User: The target is ribose-5-phosphate isomerase from Clostridium, in a sequence that may be only one domain of it: MKQDALDDLLEFVLGINGMSLEDMVDFLRKKENLYMLILIMKDYHFLHDKRVKEILGEHNKNINSTLRKAEEKILINSSFREKYFRIDEKIKKII
The starting binder is a nanobody, and it is the first parent, meaning the best design so far: EVQLVESGGGVVQPGGSLRLSCVASRIDISSYSVAWYRQTPGNQRDWLATIYRRGGTYYADSVKGRFTVSRDNAKNTVYLQMNSLRPEDTALYYCRDSPYNYWGQGTLVTVSS

In silico complex, binder last:
Amino acid sequence: MKQDALDDLLEFVLGINGMSLEDMVDFLRKKENLYMLILIMKDYHFLHDKRVKEILGEHNKNINSTLRKAEEKILINSSFREKYFRIDEKIKKII
Amino acid sequence: EVQLVESGGGVVQPGGSLRLSCVASRIDISSYSVAWYRQTPGNQRDWLATIYRRGGTYYADSVKGRFTVSRDNAKNTVYLQMNSLRPEDTALYYCRDSPYNYWGQGTLVTVSS
Repeated sequence: MKQDALDDLLEFVLGINGMSLEDMVDFLRKKENLYMLILIMKDYHFLHDKRVKEILGEHNKNINSTLRKAEEKILINSSFREKYFRIDEKIKKII
Repeated sequence: EVQLVESGGGVVQPGGSLRLSCVASRIDISSYSVAWYRQTPGNQRDWLATIYRRGGTYYADSVKGRFTVSRDNAKNTVYLQMNSLRPEDTALYYCRDSPYNYWGQGTLVTVSS
């Protein structure tokens, strides 16, 4: 069995946040974390993957509005935007 | 089914070194990203380092410069070299090849002070 790019991306996200997959539910209750994950998954074309939908759980109900809010935060908040780009730079080196 | 087995733990003095091993069976380790974690009683597991399929490595700030992750494909093994060990590095150490896998038994590192 081979890992794919999504598995690598998920392991990276867990690693930089010091957590395992079981911690993801509590982690995503904070909007900054939810927005960051959704933006990353959208930009790498994984937002509709079954594995990502399972991780997002209840957040799937409002995914379009949540994505809009996350995209607005990238435009307005320079600290959030710089964090996104630093993470994205690292992801490009692993996938 | 358990695919990775941790070993190499032991008792070491502060400032000492240890090398942990993560030996794969039934899979080819070169096709997997492998992450190291540690856990102390009553706490969540802390991520330490990952080596990715393409060879890139990343480290938690708490261990950067002291710990090195590496892979030996011929031995189907990933290593964690731990230098300048401190009492706070005392923990049960785990390796993992997927965010979806269950945890193994781990290997215990004790740094006596």
Residues are numbered sequentially along each chain. Every structure here, and every effect on binding, comes from a structure prediction model and not from a laboratory test. The first mutant has one replacement in CDR3, proline 99 to aspartate. How does it fare?

Model: It comes out behind the parent in the prediction. In the parent, the binder's Pro99 lies at the edge of contact with the target's Asp7, Leu10, Glu11, Leu14 and Leu21. With Asp99 the model no longer settles on one placement, so no new contacts can be read. A likely reason is charge: the replacement puts a negative side chain near two acidic target residues, Asp7 and Glu11. Pro99 stays.

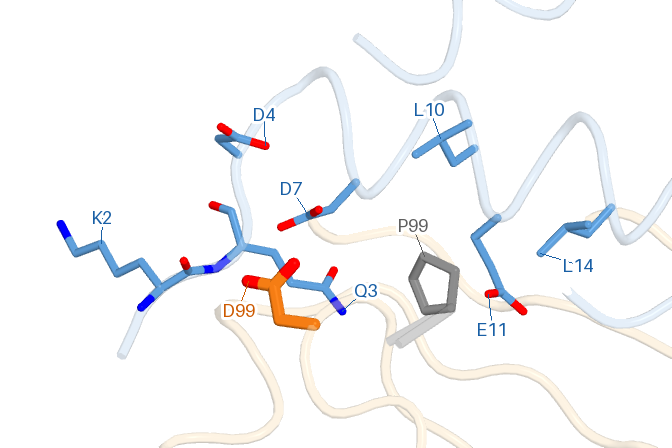
Proline 99 to aspartate, with the old side chain in gray, the new one in orange and target residues including Asp7, Leu10 and Glu11 in blue, the mutant laid onto the parent's pose. Only one of the repeated predictions is pictured each time, with dashes for its possible hydrogen bonds; the text follows the consensus of the predictions, so the two can differ.

User: Two positions earlier in CDR3, what about aspartate 97 to threonine?

Model: This replacement is predicted to be damaging. The parent's Asp97 uses its own backbone to hydrogen-bond the target's Gln3, and the mutant has no reliably predicted position in which to look for that bond. Since the listed contact is made by the backbone, it doesn't explain why the side chain should matter. The parent keeps Asp97.

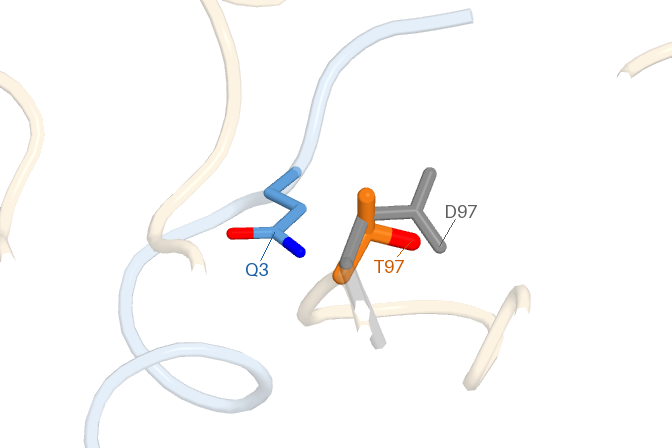
Aspartate 97 to threonine beside the target's Gln3, with the mutant laid onto the parent's pose.

User: Still in CDR3, the next mutant changes tyrosine 100 to glutamate. What happens?

Model: The calculation disfavors it. In the parent, Tyr100 hydrogen-bonds the target's Asp7 and rests against Leu10 and Leu21, so it combines a polar contact with a greasy one. The model offers no dependable arrangement for Glu100. Loss of the aromatic ring that covers the two leucines probably contributes. Tyr100 remains in the parent.

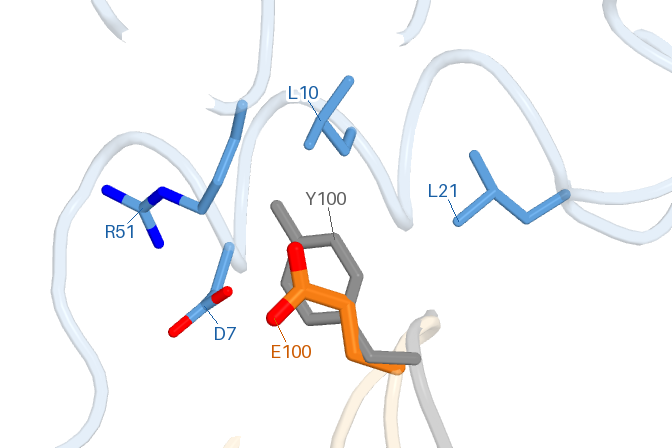
Tyrosine 100 to glutamate, shown with the target's Asp7, Leu10, Leu21 and Arg51.

User: Moving to CDR2, how does arginine 54 to aspartate do?

Model: The modelled interaction gets weaker. The parent's Arg54 side chain hydrogen-bonds the backbone of Ile95, at the end of the target chain shown. The Asp54 mutant is left without a trustworthy docked position, so that bond can't be confirmed. Aspartate is much shorter than arginine and may not reach as far. Arg54 is retained.

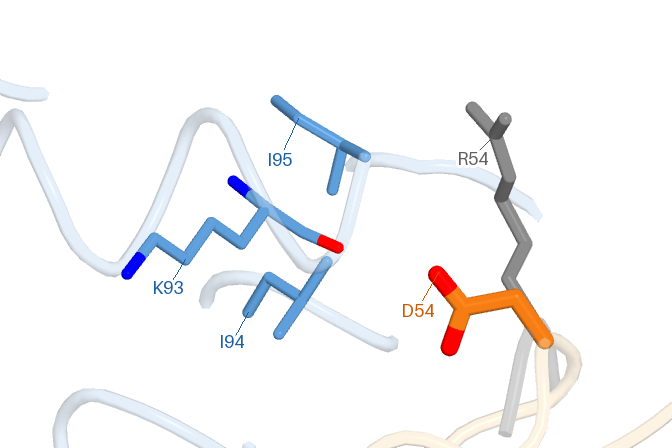
Arginine 54 to aspartate near the target's Lys93, Ile94 and Ile95, with the mutant laid onto the parent's pose.

User: The next mutant carries two CDR2 replacements, tyrosine 52 to phenylalanine and threonine 57 to glycine. Do they help together?

Model: No, the pair falls behind the parent in the prediction. The parent's Tyr52 lies against the target's Phe12 and Ile94, while Thr57 has no lasting contact with the target. The mutant's placement is too uncertain to show what replaces them. Phenylalanine could in principle keep the ring contact, so the known contacts don't explain the loss, and the two changes can't be separated. Neither is carried forward.

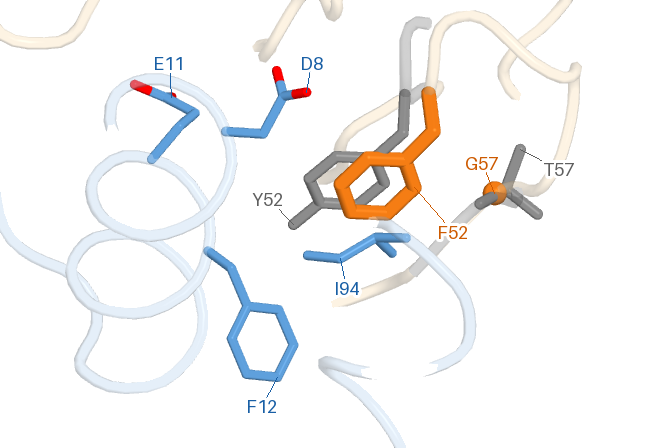
Tyrosine 52 to phenylalanine and threonine 57 to glycine, with the target's Asp8, Glu11, Phe12 and Ile94, the mutant laid onto the parent's pose.

User: In CDR1, what does tyrosine 32 to tryptophan do?

Model: It is predicted to be tolerated, with about the same result as the parent. Tyr32 hydrogen-bonds the backbone of the target's Met1 and lies against Met1 and Gln3. Trp32 loses that bond but covers Met1, Lys2 and Gln3. Elsewhere, the binder's Ser33 gains a hydrogen bond to Gln3, and Trp47 now touches Gly18. The broader aromatic surface plausibly offsets the lost bond. Without a gain, the parent keeps Tyr32.

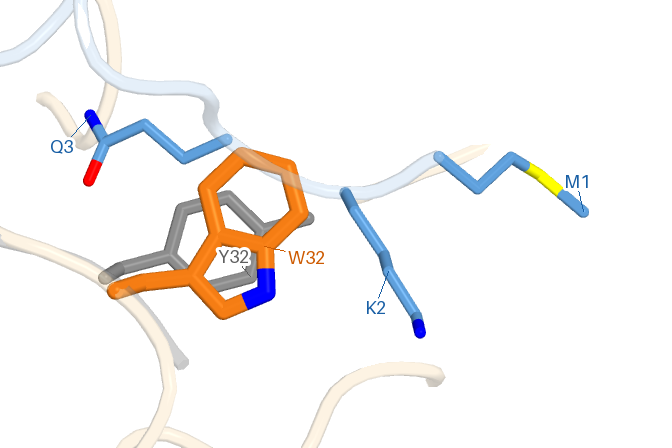
Tyrosine 32 to tryptophan against the target's Met1, Lys2 and Gln3.

User: Back at position 100, what if tyrosine 100 becomes serine?

Model: The prediction places this mutant behind the parent too. The contacts at stake are again the hydrogen bond to the target's Asp7 and the packing on Leu10 and Leu21, and again the model commits to no clear pose. Serine has a hydroxyl but no ring, and it adds no charge. Together with the glutamate result, this suggests that the aromatic bulk of Tyr100 matters. The tyrosine stays.

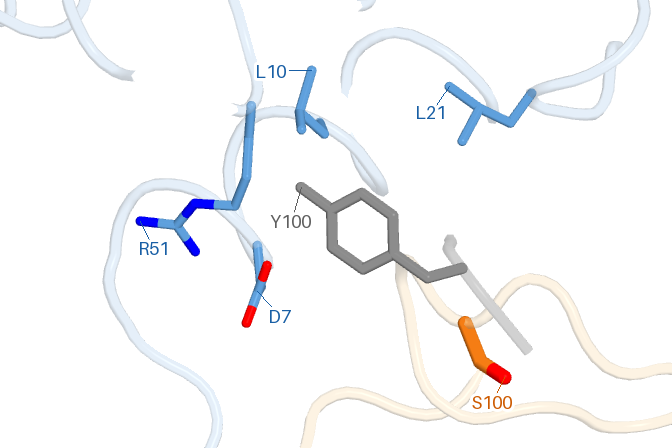
Tyrosine 100 to serine, with the target's Asp7, Leu10, Leu21 and Arg51, the mutant laid onto the parent's pose.

User: In CDR2, how does glycine 56 to valine compare?

Model: It comes out far ahead of the parent in the prediction. Gly56 has no steady contact with the target. Val56 packs against Lys93 and Ile94. The likely benefit is simple: a small greasy side chain covers target surface that glycine, having no side chain, leaves bare. This mutant becomes the new parent, so Val56 is carried forward.

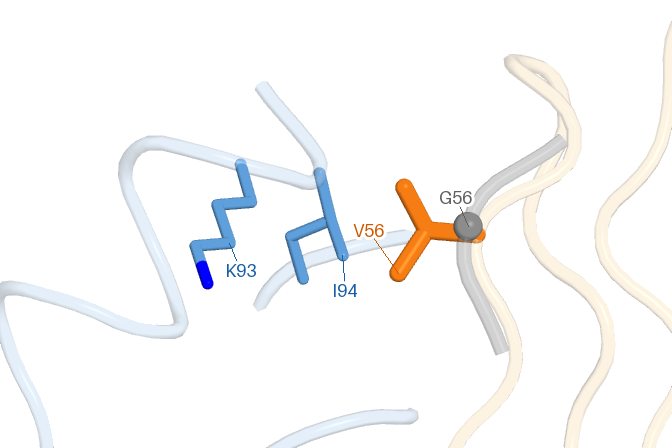
Glycine 56 to valine beside the target's Lys93 and Ile94.

User: On the Val56 parent, the next mutant combines arginine 54 to leucine in CDR2 with serine 98 to asparagine in CDR3. What is the result?

Model: The pair is predicted to be strongly damaging. In the parent, Arg54 hydrogen-bonds the backbone of the target's Ile95 and packs on that residue, while Ser98 only grazes Gln3 and Glu11. In the mutant the binder sits elsewhere on the target: Leu54 lies against Glu71, Ile74 and Leu75, and Asn98 against His45. Leucine can't make arginine's side-chain hydrogen bond, which may loosen the original placement, but the two replacements aren't separated. Arg54 and Ser98 both stay.

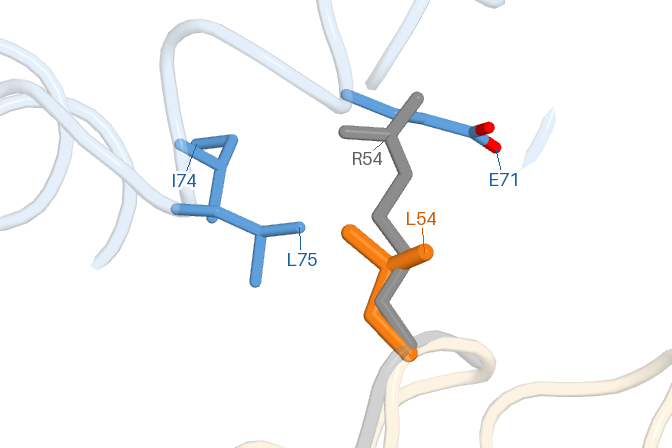
Arginine 54 to leucine, from the mutant that also has serine 98 to asparagine, near the target's Glu71, Ile74 and Leu75, with the old binder laid onto the new pose.

User: At position 99, what about proline 99 to glutamine?

Model: The calculation disfavors this one, despite a new contact. Pro99 has only marginal contact with the target, whereas Gln99 hydrogen-bonds Asp7. The binder's Tyr52 also gains packing on Asp8, and Arg53 a salt bridge with Asp7. Against that, Tyr32 loses its bond to the Met1 backbone and its packing on Gln3, and the backbone of Ser33 lets go of Gln3. The losses around CDR1 may outweigh the gains. Pro99 remains.

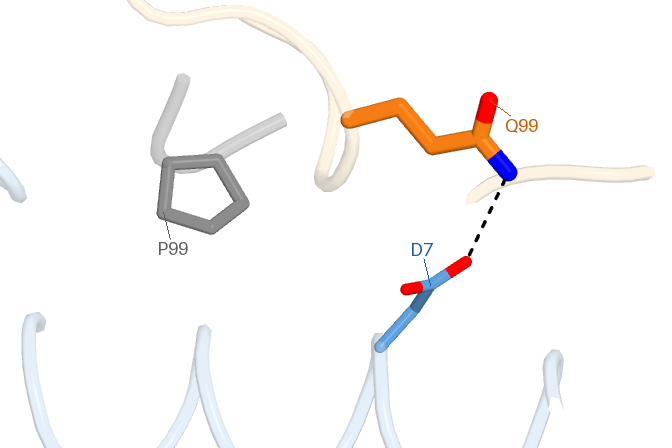
Proline 99 to glutamine beside the target's Asp7, with the old binder laid onto the new pose.

User: Another paired mutant has arginine 54 to lysine and serine 98 to valine. How does it do?

Model: The modelled interaction gets stronger, a plain gain. Lys54 has only slight contact with the target's Lys93, Ile94 and Ile95, less than Arg54 had with Ile95. Val98 packs on Gln3 and Asp7, where Ser98 made only marginal contact, and Tyr52 gains packing on Asp8. Valine's greasy surface is a plausible contributor, but the pair was tried together, so neither change earns the credit alone. Both enter the new parent, alongside Val56.

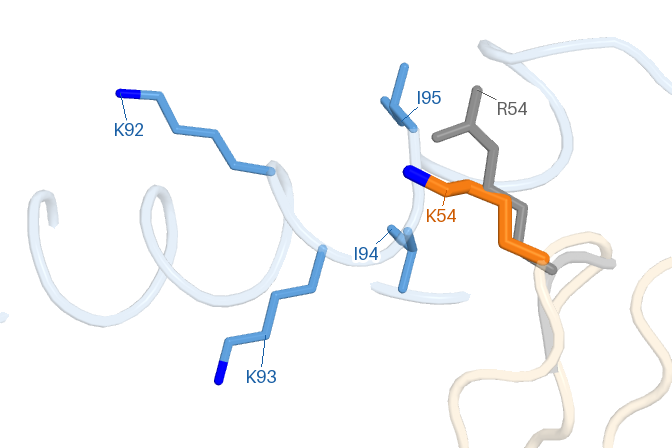
Arginine 54 to lysine, from the mutant that also has serine 98 to valine, near the target's Lys92, Lys93, Ile94 and Ile95.

User: With that parent, what does proline 99 to lysine do?

Model: It is predicted to be advantageous, again by a plain margin. In this parent Pro99 packs on the target's Leu10, Glu11 and Leu14. Lys99 forms a salt bridge with Asp7, hydrogen-bonds Gln3 and packs on Glu11. The binder shifts a little: Ser33 gives up its bonds to Gln3 and Asp8 for bonds to Glu11, and Tyr32 loses the Met1 backbone. A positive charge suits this acidic patch, which fits the poor result for aspartate here. Lys99 joins the parent.

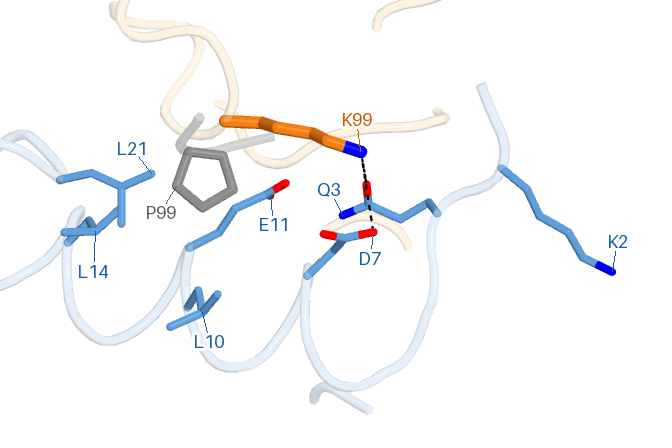
Proline 99 to lysine among target residues including Gln3, Asp7 and Glu11.

User: Next come serine 31 to lysine in CDR1 and valine 98 back to serine in CDR3, in one mutant. What changes?

Model: The mutant falls far behind the parent in the prediction. Ser31 had only a faint contact with the target's Gln3, and Lys31 finds no steady partner. Val98 now packs on Glu11, Leu14 and Gly15, while Ser98 keeps only Glu11. The pose shifts, and Ser33 trades its bonds to Glu11 for one to Asp8. Losing valine's greasy surface may hurt, though the added Lys31 prevents a firm verdict. Ser31 and Val98 stay.

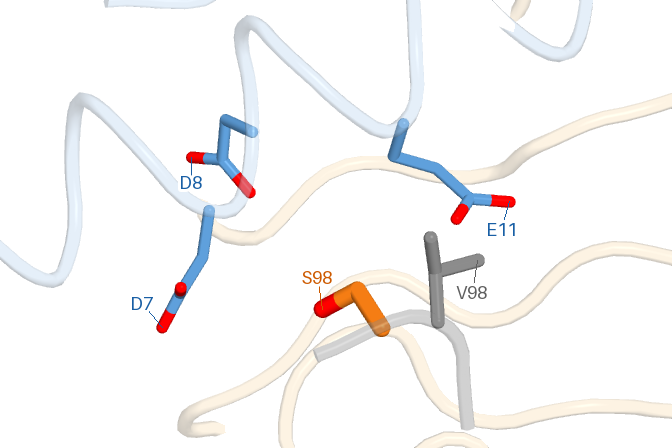
Valine 98 to serine, from the mutant that also has serine 31 to lysine, near the target's Asp7, Asp8 and Glu11, with the old binder laid onto the new pose.

User: At the far end of CDR2, how about tyrosine 58 to threonine?

Model: It is strongly disfavored by the calculation. Tyr58 packs on the target's Phe12, Lys90 and Ile94, and its side chain hydrogen-bonds the Lys90 backbone. Thr58 keeps only the Phe12 contact. The binder shifts, and Ser33 loses its bonds to Glu11, although new contacts to Asp8 and Glu11 appear elsewhere. Threonine is probably too small to span what tyrosine covers. Tyr58 is kept.

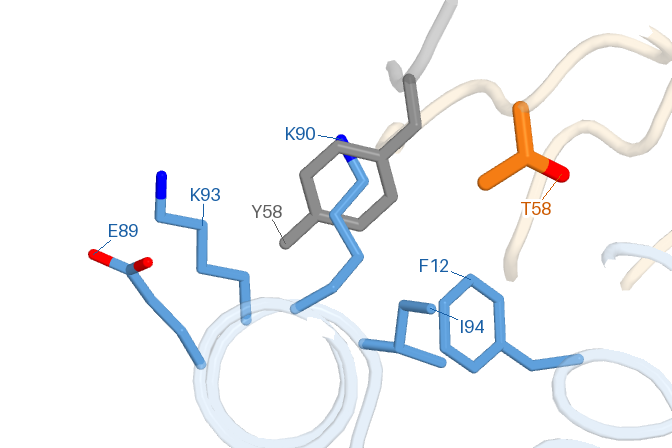
Tyrosine 58 to threonine with the target's Phe12, Glu89, Lys90, Lys93 and Ile94.

User: What if lysine 54 returns to arginine while valine 98 becomes threonine?

Model: That pair is predicted to be badly damaging. Arg54 repeats what Lys54 does in the parent, a hydrogen bond to the backbone of the target's Ile95 and packing on it. Thr98 touches only Glu11, without valine's contacts to Leu14 and Gly15. Ser33 again swaps Glu11 for Asp8 as the binder shifts. Threonine is more polar than valine, which may suit this spot less, but the pair leaves the cause open. Lys54 and Val98 remain.

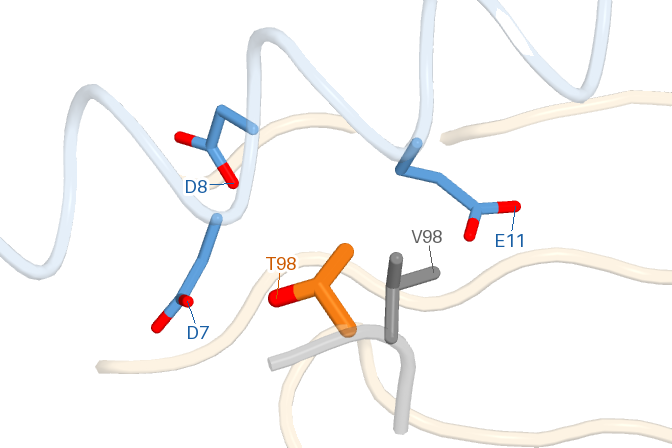
Valine 98 to threonine, from the mutant that also has lysine 54 to arginine, near the target's Asp7, Asp8 and Glu11, with the old binder laid onto the new pose.

User: Does tyrosine 58 to histidine behave any differently from threonine there?

Model: Hardly: it also lands far behind the parent in the prediction. His58 still packs on the target's Phe12 but loses Lys90 and Ile94, along with the bond to the Lys90 backbone. The binder's Arg96 gains a salt bridge with Glu11, yet Ser33 loses its contacts with that same residue. Histidine has a ring, but a smaller one than tyrosine's, so size seems to count here. Tyr58 stays in place.

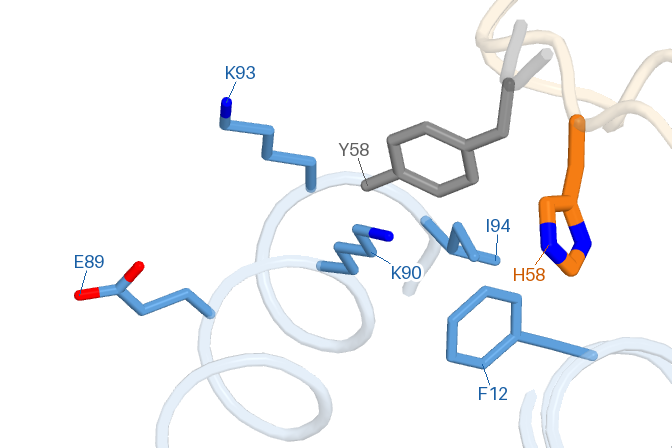
Tyrosine 58 to histidine with the target's Phe12, Glu89, Lys90, Lys93 and Ile94.

User: And tyrosine 58 to leucine, together with arginine 96 to tyrosine in CDR3?

Model: The modelled interaction gets much weaker. Leu58 holds on to the target's Phe12 only. At position 96, Arg96 hydrogen-bonds the backbones of Leu14 and Met19, while Tyr96 makes only passing contact with Glu11, Leu14 and Leu21. The binder's Tyr37 picks up contacts with Met19, but Ser33 loses its bonds to Glu11. Leucine is greasy yet can't form tyrosine's hydrogen bond, a plausible part of the loss. How much belongs to each replacement is unknown, and neither is kept.

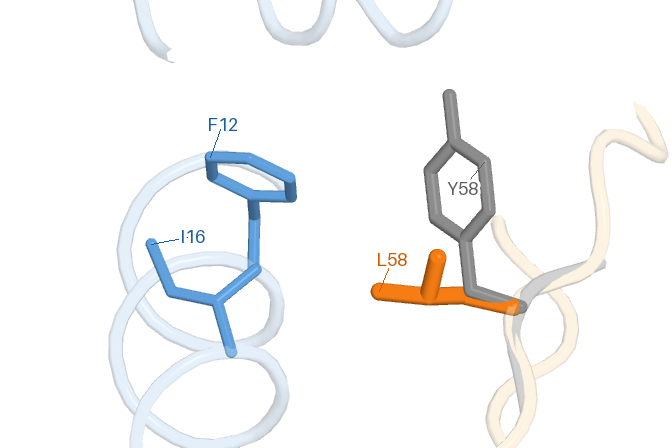
Tyrosine 58 to leucine, from the mutant that also has arginine 96 to tyrosine, near the target's Phe12 and Ile16, with the old binder laid onto the new pose.

User: How does the mutant with lysine 54 to arginine and lysine 99 to leucine turn out?

Model: It is far less favorable than the parent in the prediction. Arg54 again matches Lys54's contacts with the target's Ile95. Leu99 packs on Gln3 and Asp7 but loses the salt bridge with Asp7 and the hydrogen bond to Gln3. Ser33 returns to Gln3 and Asp8, and Tyr32 regains the Met1 backbone, without rescuing the result. Leucine has no charge to pair with Asp7, a likely weakness, though the change at 54 came with it. The parent is unchanged.

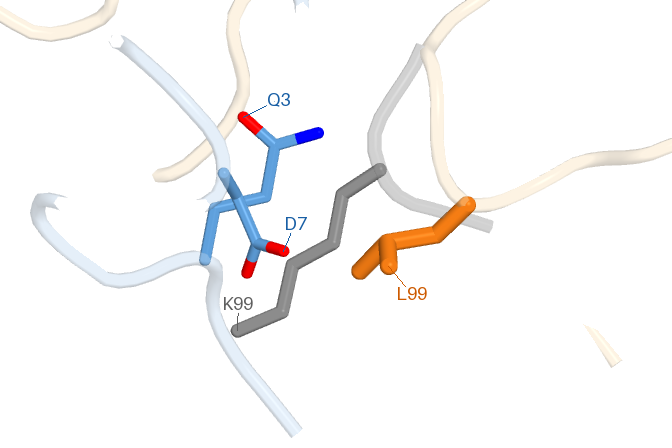
Lysine 99 to leucine, from the mutant that also has lysine 54 to arginine, beside the target's Gln3 and Asp7, with the old binder laid onto the new pose.

User: Which design is the best overall, then?

Model: The parent that gained Lys99 is the best, and the calculation favors it by a large margin over the starting nanobody. It carries four replacements: arginine 54 to lysine, glycine 56 to valine, serine 98 to valine and proline 99 to lysine. Its sequence is: EVQLVESGGGVVQPGGSLRLSCVASRIDISSYSVAWYRQTPGNQRDWLATIYRKGVTYYADSVKGRFTVSRDNAKNTVYLQMNSLRPEDTALYYCRDVKYNYWGQGTLVTVSS

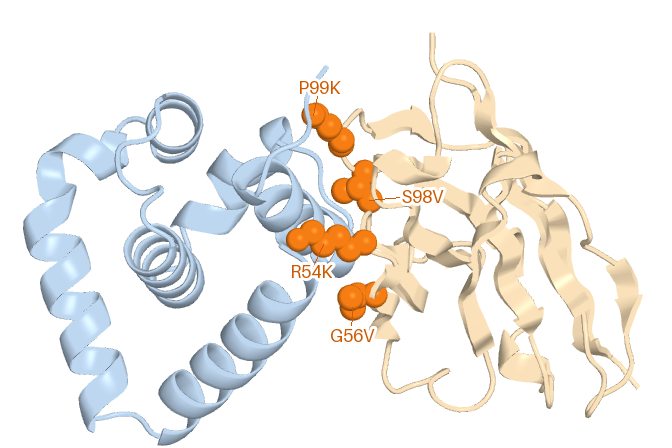
The whole final complex, with the target in pale blue, the binder in pale orange and the side chains that differ from the start as orange spheres.

User: What does this target want from a binder?

Model: The predictions favor a binder that matches two kinds of surface. One is greasy, around the target's Phe12, Leu14 and Ile94. The other is acidic, around Asp7, Asp8 and Glu11.

In CDR2, position 58 favors a full tyrosine, which reaches Phe12, Lys90 and Ile94. Threonine and histidine each fall far behind, and leucine does too in a paired mutant. Position 56 favors a small greasy side chain: valine over glycine is the clearest single gain. Position 54 seems to want a long side chain that can hydrogen-bond the Ile95 backbone. Aspartate does poorly there, but the choice between lysine and arginine was never tested alone.

In CDR3, position 99 favors lysine, whose positive charge pairs with Asp7. Aspartate and glutamine both do worse than proline, so a hydrogen bond to Asp7 isn't enough by itself. Position 98 appears to prefer valine to serine or threonine, though every test there came with a second change. Position 100 favors tyrosine over glutamate or serine, at least in the starting design. Aspartate 97 is also best left alone, for reasons the contacts don't show.

In CDR1, position 32 accepts either tyrosine or tryptophan, so a large aromatic side chain suits it.

The things to avoid are added negative charge near Asp7 and Glu11, and small side chains where tyrosine 58 or 100 covers the target. New contacts shouldn't be taken as proof of improvement either: several mutants gain some and still come out behind in the prediction.